# Nanobody substitutions against a PE family protein

The target is a PE family protein.

Target sequence: MSAVPQNANDVVLQLSRLSRELDERTKDLNEADVAAVNAREAAKLAEAQEFLKAEGSVDARKCKAIVATPELRLAAEVAEAGVRGLQRTIRTLQTRIDVGRTYGATIRSEAALAGSGVHGA

Starting nanobody, with each chain numbered sequentially: DVQLVESGGGLVQPGGSLRLSCAASGFTSSNAYMGWFRQAPGKEREFIGTIQLRSGYTWYAVSEKGRFTISRDNSKNTLYLQMNSLRPEDTAVYYCARISFARGVPPEIYWGQGTLVTVSS

The predicted pose of the binder on its target:
Amino acid sequence: MSAVPQNANDVVLQLSRLSRELDERTKDLNEADVAAVNAREAAKLAEAQEFLKAEGSVDARKCKAIVATPELRLAAEVAEAGVRGLQRTIRTLQTRIDVGRTYGATIRSEAALAGSGVHGA
Amino acid sequence: DVQLVESGGGLVQPGGSLRLSCAASGFTSSNAYMGWFRQAPGKEREFIGTIQLRSGYTWYAVSEKGRFTISRDNSKNTLYLQMNSLRPEDTAVYYCARISFARGVPPEIYWGQGTLVTVSS
């Protein structure tokens, strides 16, 4: 838990920084999604090719195809883990932006109360 | 041309710490993931965690909760695995891997040679 914003300028700077980071992570997620789709389709194609050349019962051929394609299936799993990681990070950034908006409202409310220095005697 | 070289393995006592390094060279694409895996004698290769090189985000297997940390030094093209609170069960050959997602080709996995970590009294 790092520093809490002390004034409206601090809140604006933090929200601007978080917004830029959110934009960058969204671009990264788009790239990760493309990598995951490509890896998944490559694994599907390789598995199908191994199934077509395998012999035996349908179930035996399915198992042989899976055993024959471990590296492409691993690549797909790793790429999909990257997508999940970026999705989690994006959700965290959105929550931090929401917290920042709450601090901004609180700071503004406190400033308004302090600025209303006219009191009934 | 492309190469991954692990180092830093060795003998360490239970409860100790060890930092593994993986130097990467010859790679031209930045759209890749790198990760750490391990294989104990007579067991299947086990996923530890991965980092997406473009974004720097990491993802870990649930079983490695809190003890292992993946990091990197962009200027040295080096991936690290910090292992803390080591147990005899962590004894294994540790492998670095890079998964490249080049356009128009299936993903490729490149493996290092492995570095042995022995945790024993």

None of these binders has been made or assayed; their structures and binding effects are all predictions.

## 1. W59L

Replacing W59 in CDR2 with leucine leaves predicted binding about level with the starting design, our first reference. The tryptophan lies against target A81 and G85, whereas leucine reaches only A81. Contacts shift elsewhere too, but the smaller hydrophobic side chain appears adequate. W59 stays.

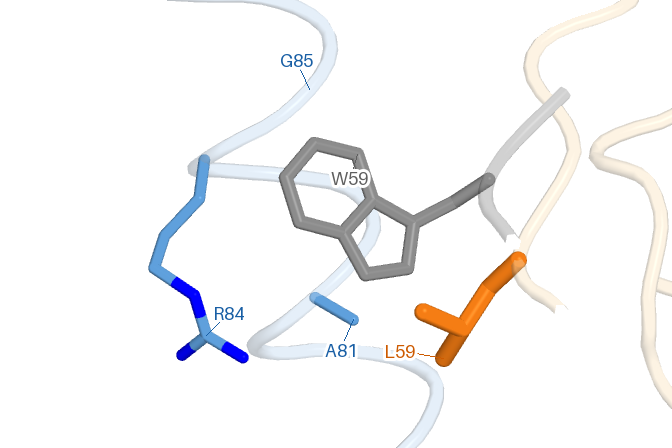
W59L beside target A81, R84 and G85, with the old side chain gray, the new one orange and target residues blue. Only one of the repeated predictions is pictured each time, with dashes for its possible hydrogen bonds; the text follows the consensus of the predictions, so the two can differ.

## 2. R54K

The CDR2 substitution R54K makes little difference to predicted binding. Lysine, like arginine, rests against target E31 and forms a salt bridge with it, suggesting that either positive side chain serves here. The reference keeps R54.

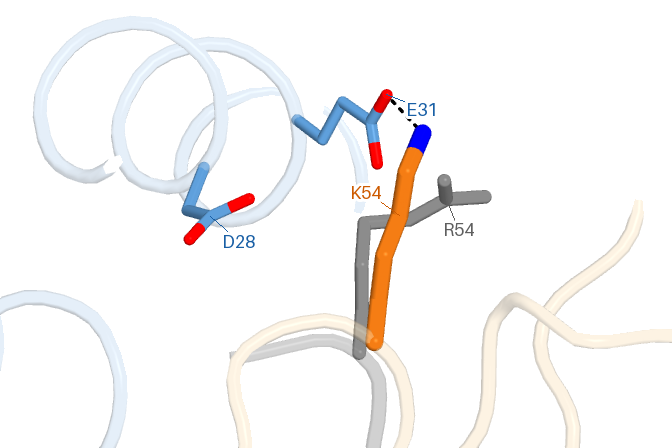
R54K with target D28 and E31.

## 3. I99V and F101I

Together, I99V and F101I in CDR3 are predicted to impair binding severely. In the reference, I99 meets target A75 and V78, and F101 covers target A35 and A79. The variant cannot be placed reliably on the target. Smaller side chains may fail to fill the space over this alanine-rich surface, though neither substitution can be blamed alone. Both are dropped.

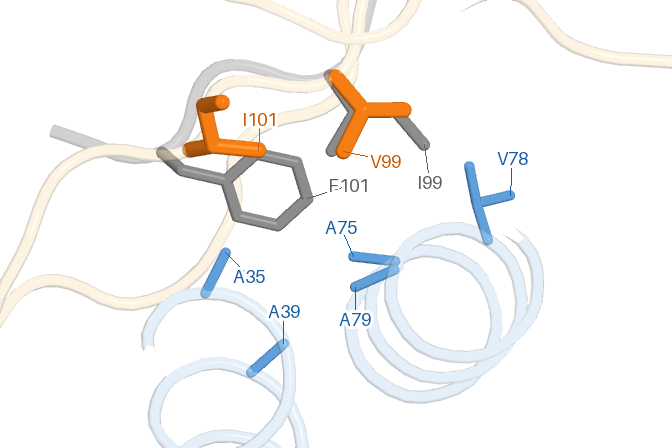
I99V and F101I laid onto the earlier design's pose, with target A35, A39, A75, V78 and A79.

## 4. I109K

Lysine in place of CDR3 residue I109 greatly impairs predicted binding. Isoleucine sits against target E71 and L74, while the variant has no dependable modelled pose. Although lysine could in principle pair with that glutamate, its charge probably suits this partly nonpolar patch poorly. I109 remains.

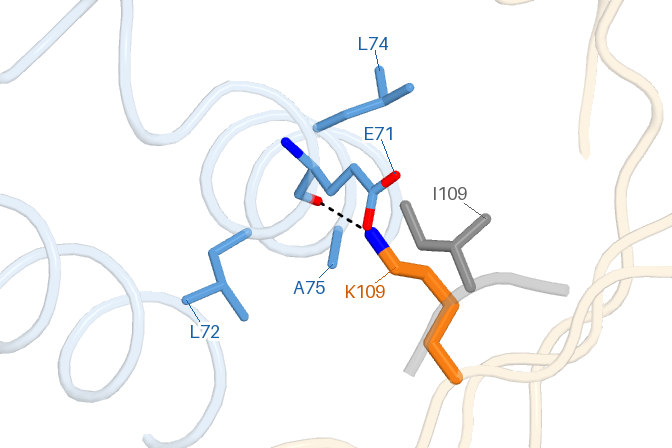
I109K near target E71, L72, L74 and A75.

## 5. Y57Q

With Y57Q in CDR2, predicted binding is essentially unchanged. The tyrosine's packing against target R25, L86 and T89 gives way to a hydrogen bond from glutamine to T89, which may offset the loss of the ring. The starting design is still the reference.

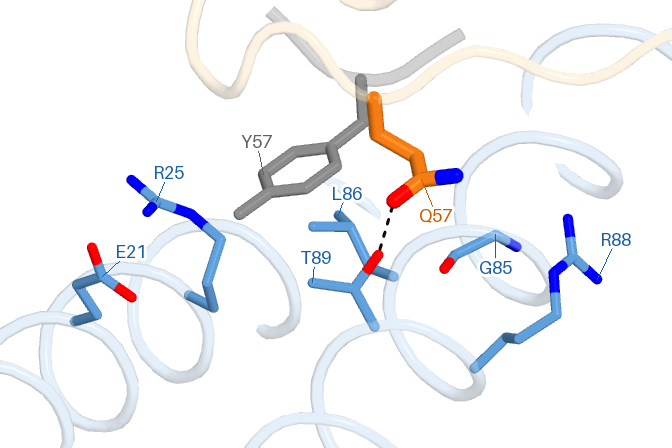
Y57Q among target R25, G85, L86 and T89.

## 6. N31S

N31S, in CDR1, is predicted to improve binding. Asparagine has no stable target contact, and serine only grazes target E31. Elsewhere, binder Q52 gains a hydrogen bond to the backbone of target D28, while binder Y33 loses target V78. The smaller residue may let neighbouring loops settle differently, since its own contact explains little. This variant becomes the reference.

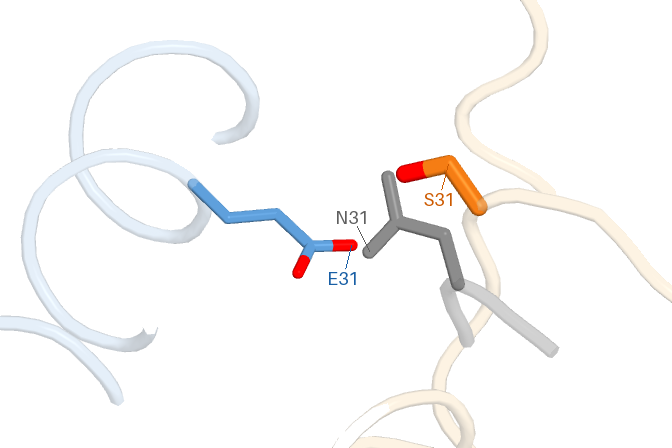
Binder substitution N31S next to target E31.

## 7. Y57W

Enlarging Y57 to tryptophan neither improves nor impairs predicted binding appreciably. In the new reference, tyrosine lies against target R25, G85, L86 and T89, hydrogen bonding to T89 and the G85 backbone. Tryptophan keeps the packing except at G85 and loses those bonds, while binder R54 gains a salt bridge to target D28. The extra bulk seems to offer no net benefit and is not kept.

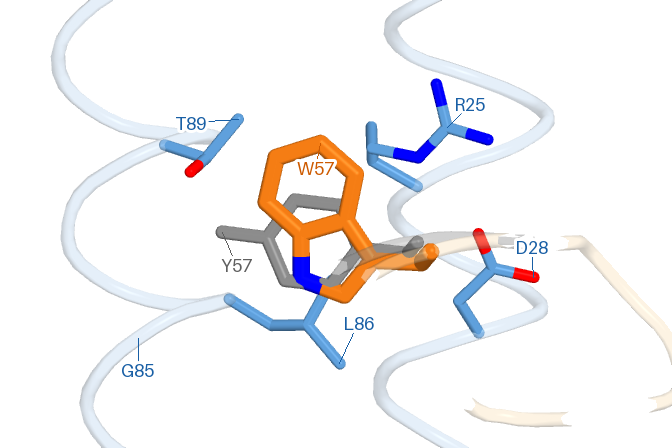
Y57W with target R25, D28, G85, L86 and T89.

## 8. Y57E

Glutamate at the same position, Y57E, is predicted to impair binding sharply. It retains a hydrogen bond to target T89 but none of the ring's packing, and binder Q52 loses its bond to target D28. Glutamine also gives up that packing and is tolerated, albeit before N31S, so the likelier problem is a negative charge partly shielded from water. The variant is set aside.

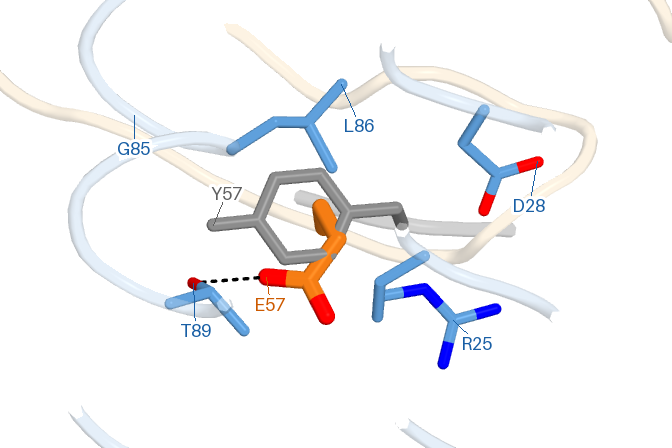
Y57E amid target R25, D28, G85, L86 and T89.

## 9. Y57F

Removing the tyrosine hydroxyl through Y57F improves predicted binding. Phenylalanine preserves the packing against target R25, G85, L86 and T89 without the hydrogen bonds, which perhaps never repay the cost of stripping water from the hydroxyl. Binder R54 also pairs with target D28, but it does so with Y57W and Y57E too, so that alone cannot explain the gain. The reference now carries N31S and Y57F.

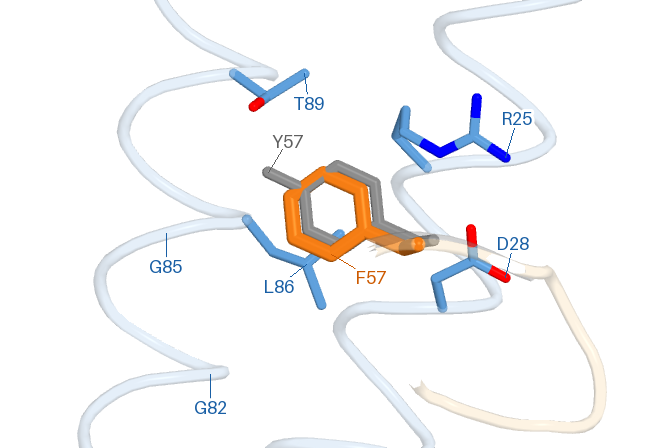
Y57F alongside target R25, G85, L86 and T89.

## 10. Q52D and E108D

Combining Q52D in CDR2 with E108D in CDR3 has no clear effect on predicted binding. Aspartate at binder position 52 gives up glutamine's contact with target E31 and its hydrogen bond to the D28 backbone. Position 108 makes no lasting contact in either form. The glutamine's interactions thus look dispensable, at least in this pairing. Neither substitution is carried forward.

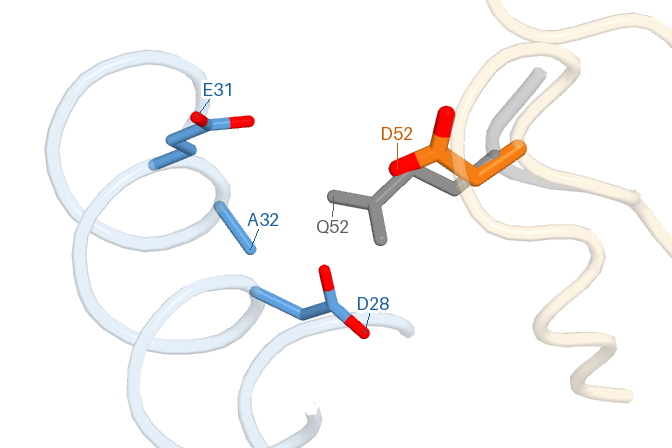
Q52D near target D28, E31 and A32.

## 11. Y33D

In CDR1, Y33D is predicted to impair binding. Tyrosine leans on target A79, whereas aspartate finds no steady partner. Binder I99 also loses target V78, and binder Q52 its backbone hydrogen bond to target D28. A short, charged side chain is probably a poor substitute for a ring over this nonpolar surface. Y33 is retained.

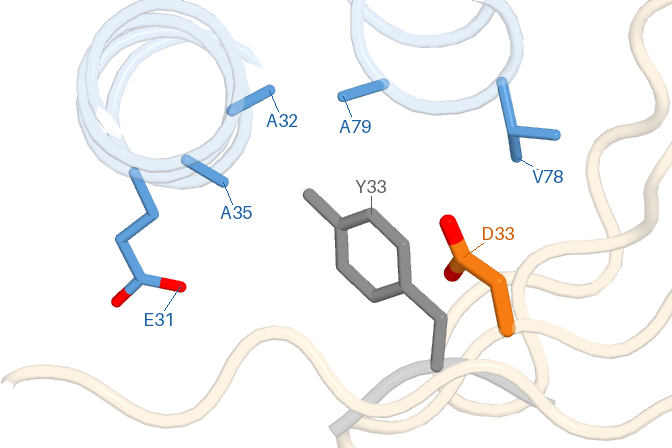
Y33D with target E31, A32, A35, V78 and A79.

## 12. F57N and F101L

Predicted binding is heavily impaired when F57N in CDR2 accompanies F101L in CDR3. Asparagine still touches target L86 and hydrogen bonds to T89 and the G85 backbone, but lacks the ring's broad packing. Leucine keeps target A35 and loses A79, and binder framework residues F37 and F47 come away from target V78. Reduced aromatic coverage is a plausible cause, though each substitution's share is unknown. The reference stands.

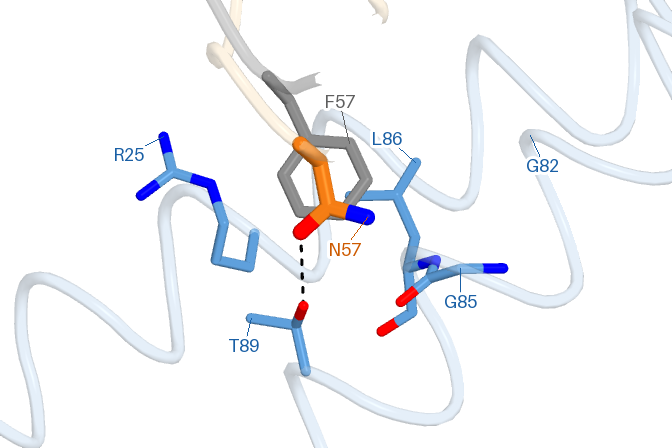
F57N beside target R25, G82, G85, L86 and T89.

## 13. P106L

Exchanging P106 in CDR3 for leucine impairs predicted binding. Proline lightly brushes target A42 and L72, and leucine only A42. Such marginal contacts hardly explain the result. Proline may instead help shape the loop, an idea consistent with the altered contacts of binder F101 and P107. P106 stays.

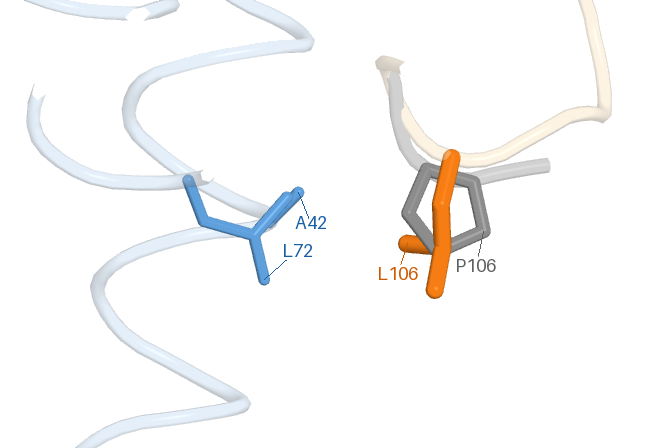
P106L near target A42 and L72.

## 14. I109L

The CDR3 variant I109L is predicted to bind about as well as the reference. Both isomers rest against target E71. Taken with I109K, this suggests that hydrophobic character matters more here than the exact branching. The reference keeps isoleucine.

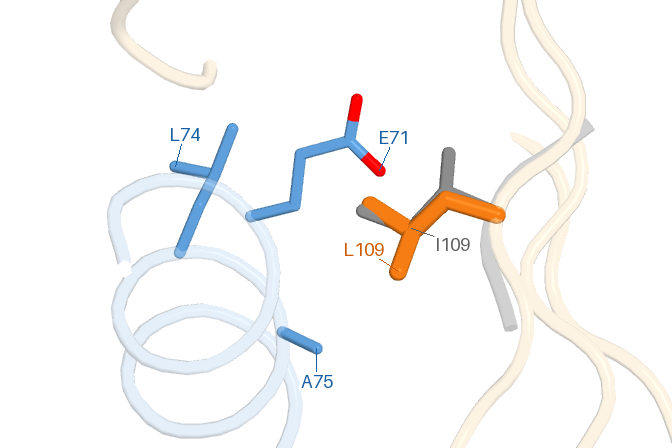
I109L with target E71, L74 and A75.

## 15. S31Y

Placing tyrosine at S31 in CDR1 is predicted to impair binding markedly. Serine skims target E31; tyrosine extends to D28 and A32 as well, but engages none firmly. Meanwhile binder F37 and F47 lose target V78, and F47 also loses A81. The bulky ring may nudge the nanobody out of position, which fits serine outperforming asparagine here. S31 remains.

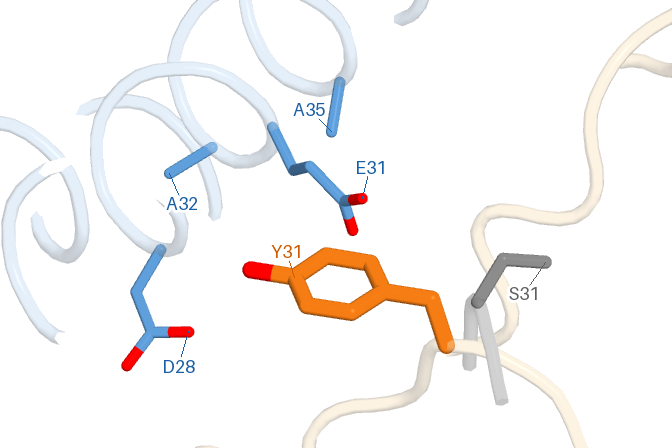
Binder substitution S31Y beside target D28, E31, A32 and A35.

## 16. Q52L and T58I

The CDR2 pair Q52L and T58I is predicted to improve binding. Leucine lies against target D28, replacing glutamine's backbone hydrogen bond there and its contact with target E31. Binder position 58 has no persistent contact before or after. New salt bridges join binder E44 to target R73 and binder R54 to target E24, and binder S55 hydrogen bonds to target D28. The pair may adjust how the nanobody sits, but neither substitution can be credited separately. Both are kept.

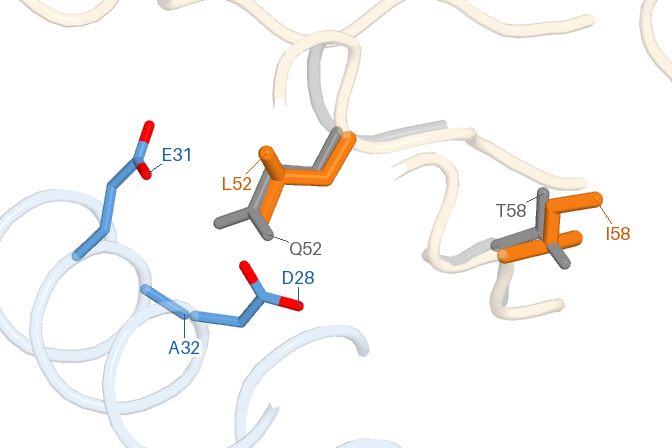
Q52L and T58I with target D28, E31 and A32.

## The resulting design and what the target favors

The best design carries N31S, Q52L, Y57F and T58I. It is predicted to bind far better than the start, and its interface is modelled with confidence.

Final sequence: DVQLVESGGGLVQPGGSLRLSCAASGFTSSSAYMGWFRQAPGKEREFIGTILLRSGFIWYAVSEKGRFTISRDNSKNTLYLQMNSLRPEDTAVYYCARISFARGVPPEIYWGQGTLVTVSS

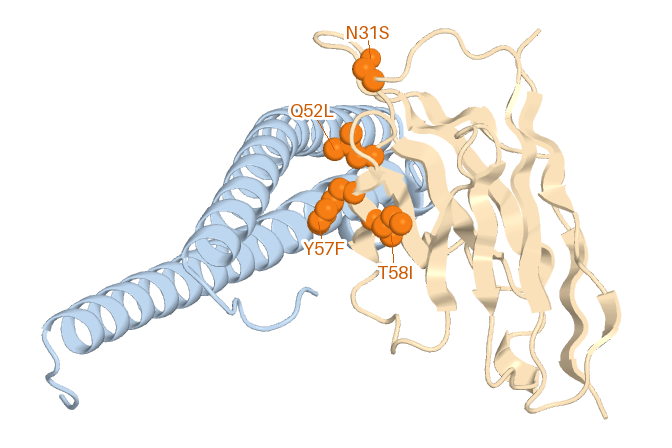
The whole final complex, with the target pale blue, the binder pale orange and side chains that differ from the start as orange spheres.

The predictions favor broad hydrophobic coverage of the target's alanine-rich helices. Binder F37, F47, T50 and I99 gather around target V78, with binder W59 over A81 and G82. Binder F101 and P107 cover target A35, A39, A75 and A79, while binder I109 and W111 occupy the region of target E71 and L74. Leucine is tolerated at binder positions 59 and 109, and phenylalanine fares best among the residues tried at 57.

Around this core, the models favor complementary polar groups: a positive side chain at binder position 54 facing target E24, D28 and E31, binder S55 beside target D28, and binder E44 opposite target R73. They also prefer a small residue at binder position 31, and L52 together with I58.

In the binder, the predictions argue against bulk at 31, negative charge at 33 or 57, lysine at 109, leucine in place of P106, and shrinking F101 together with I99 or F57.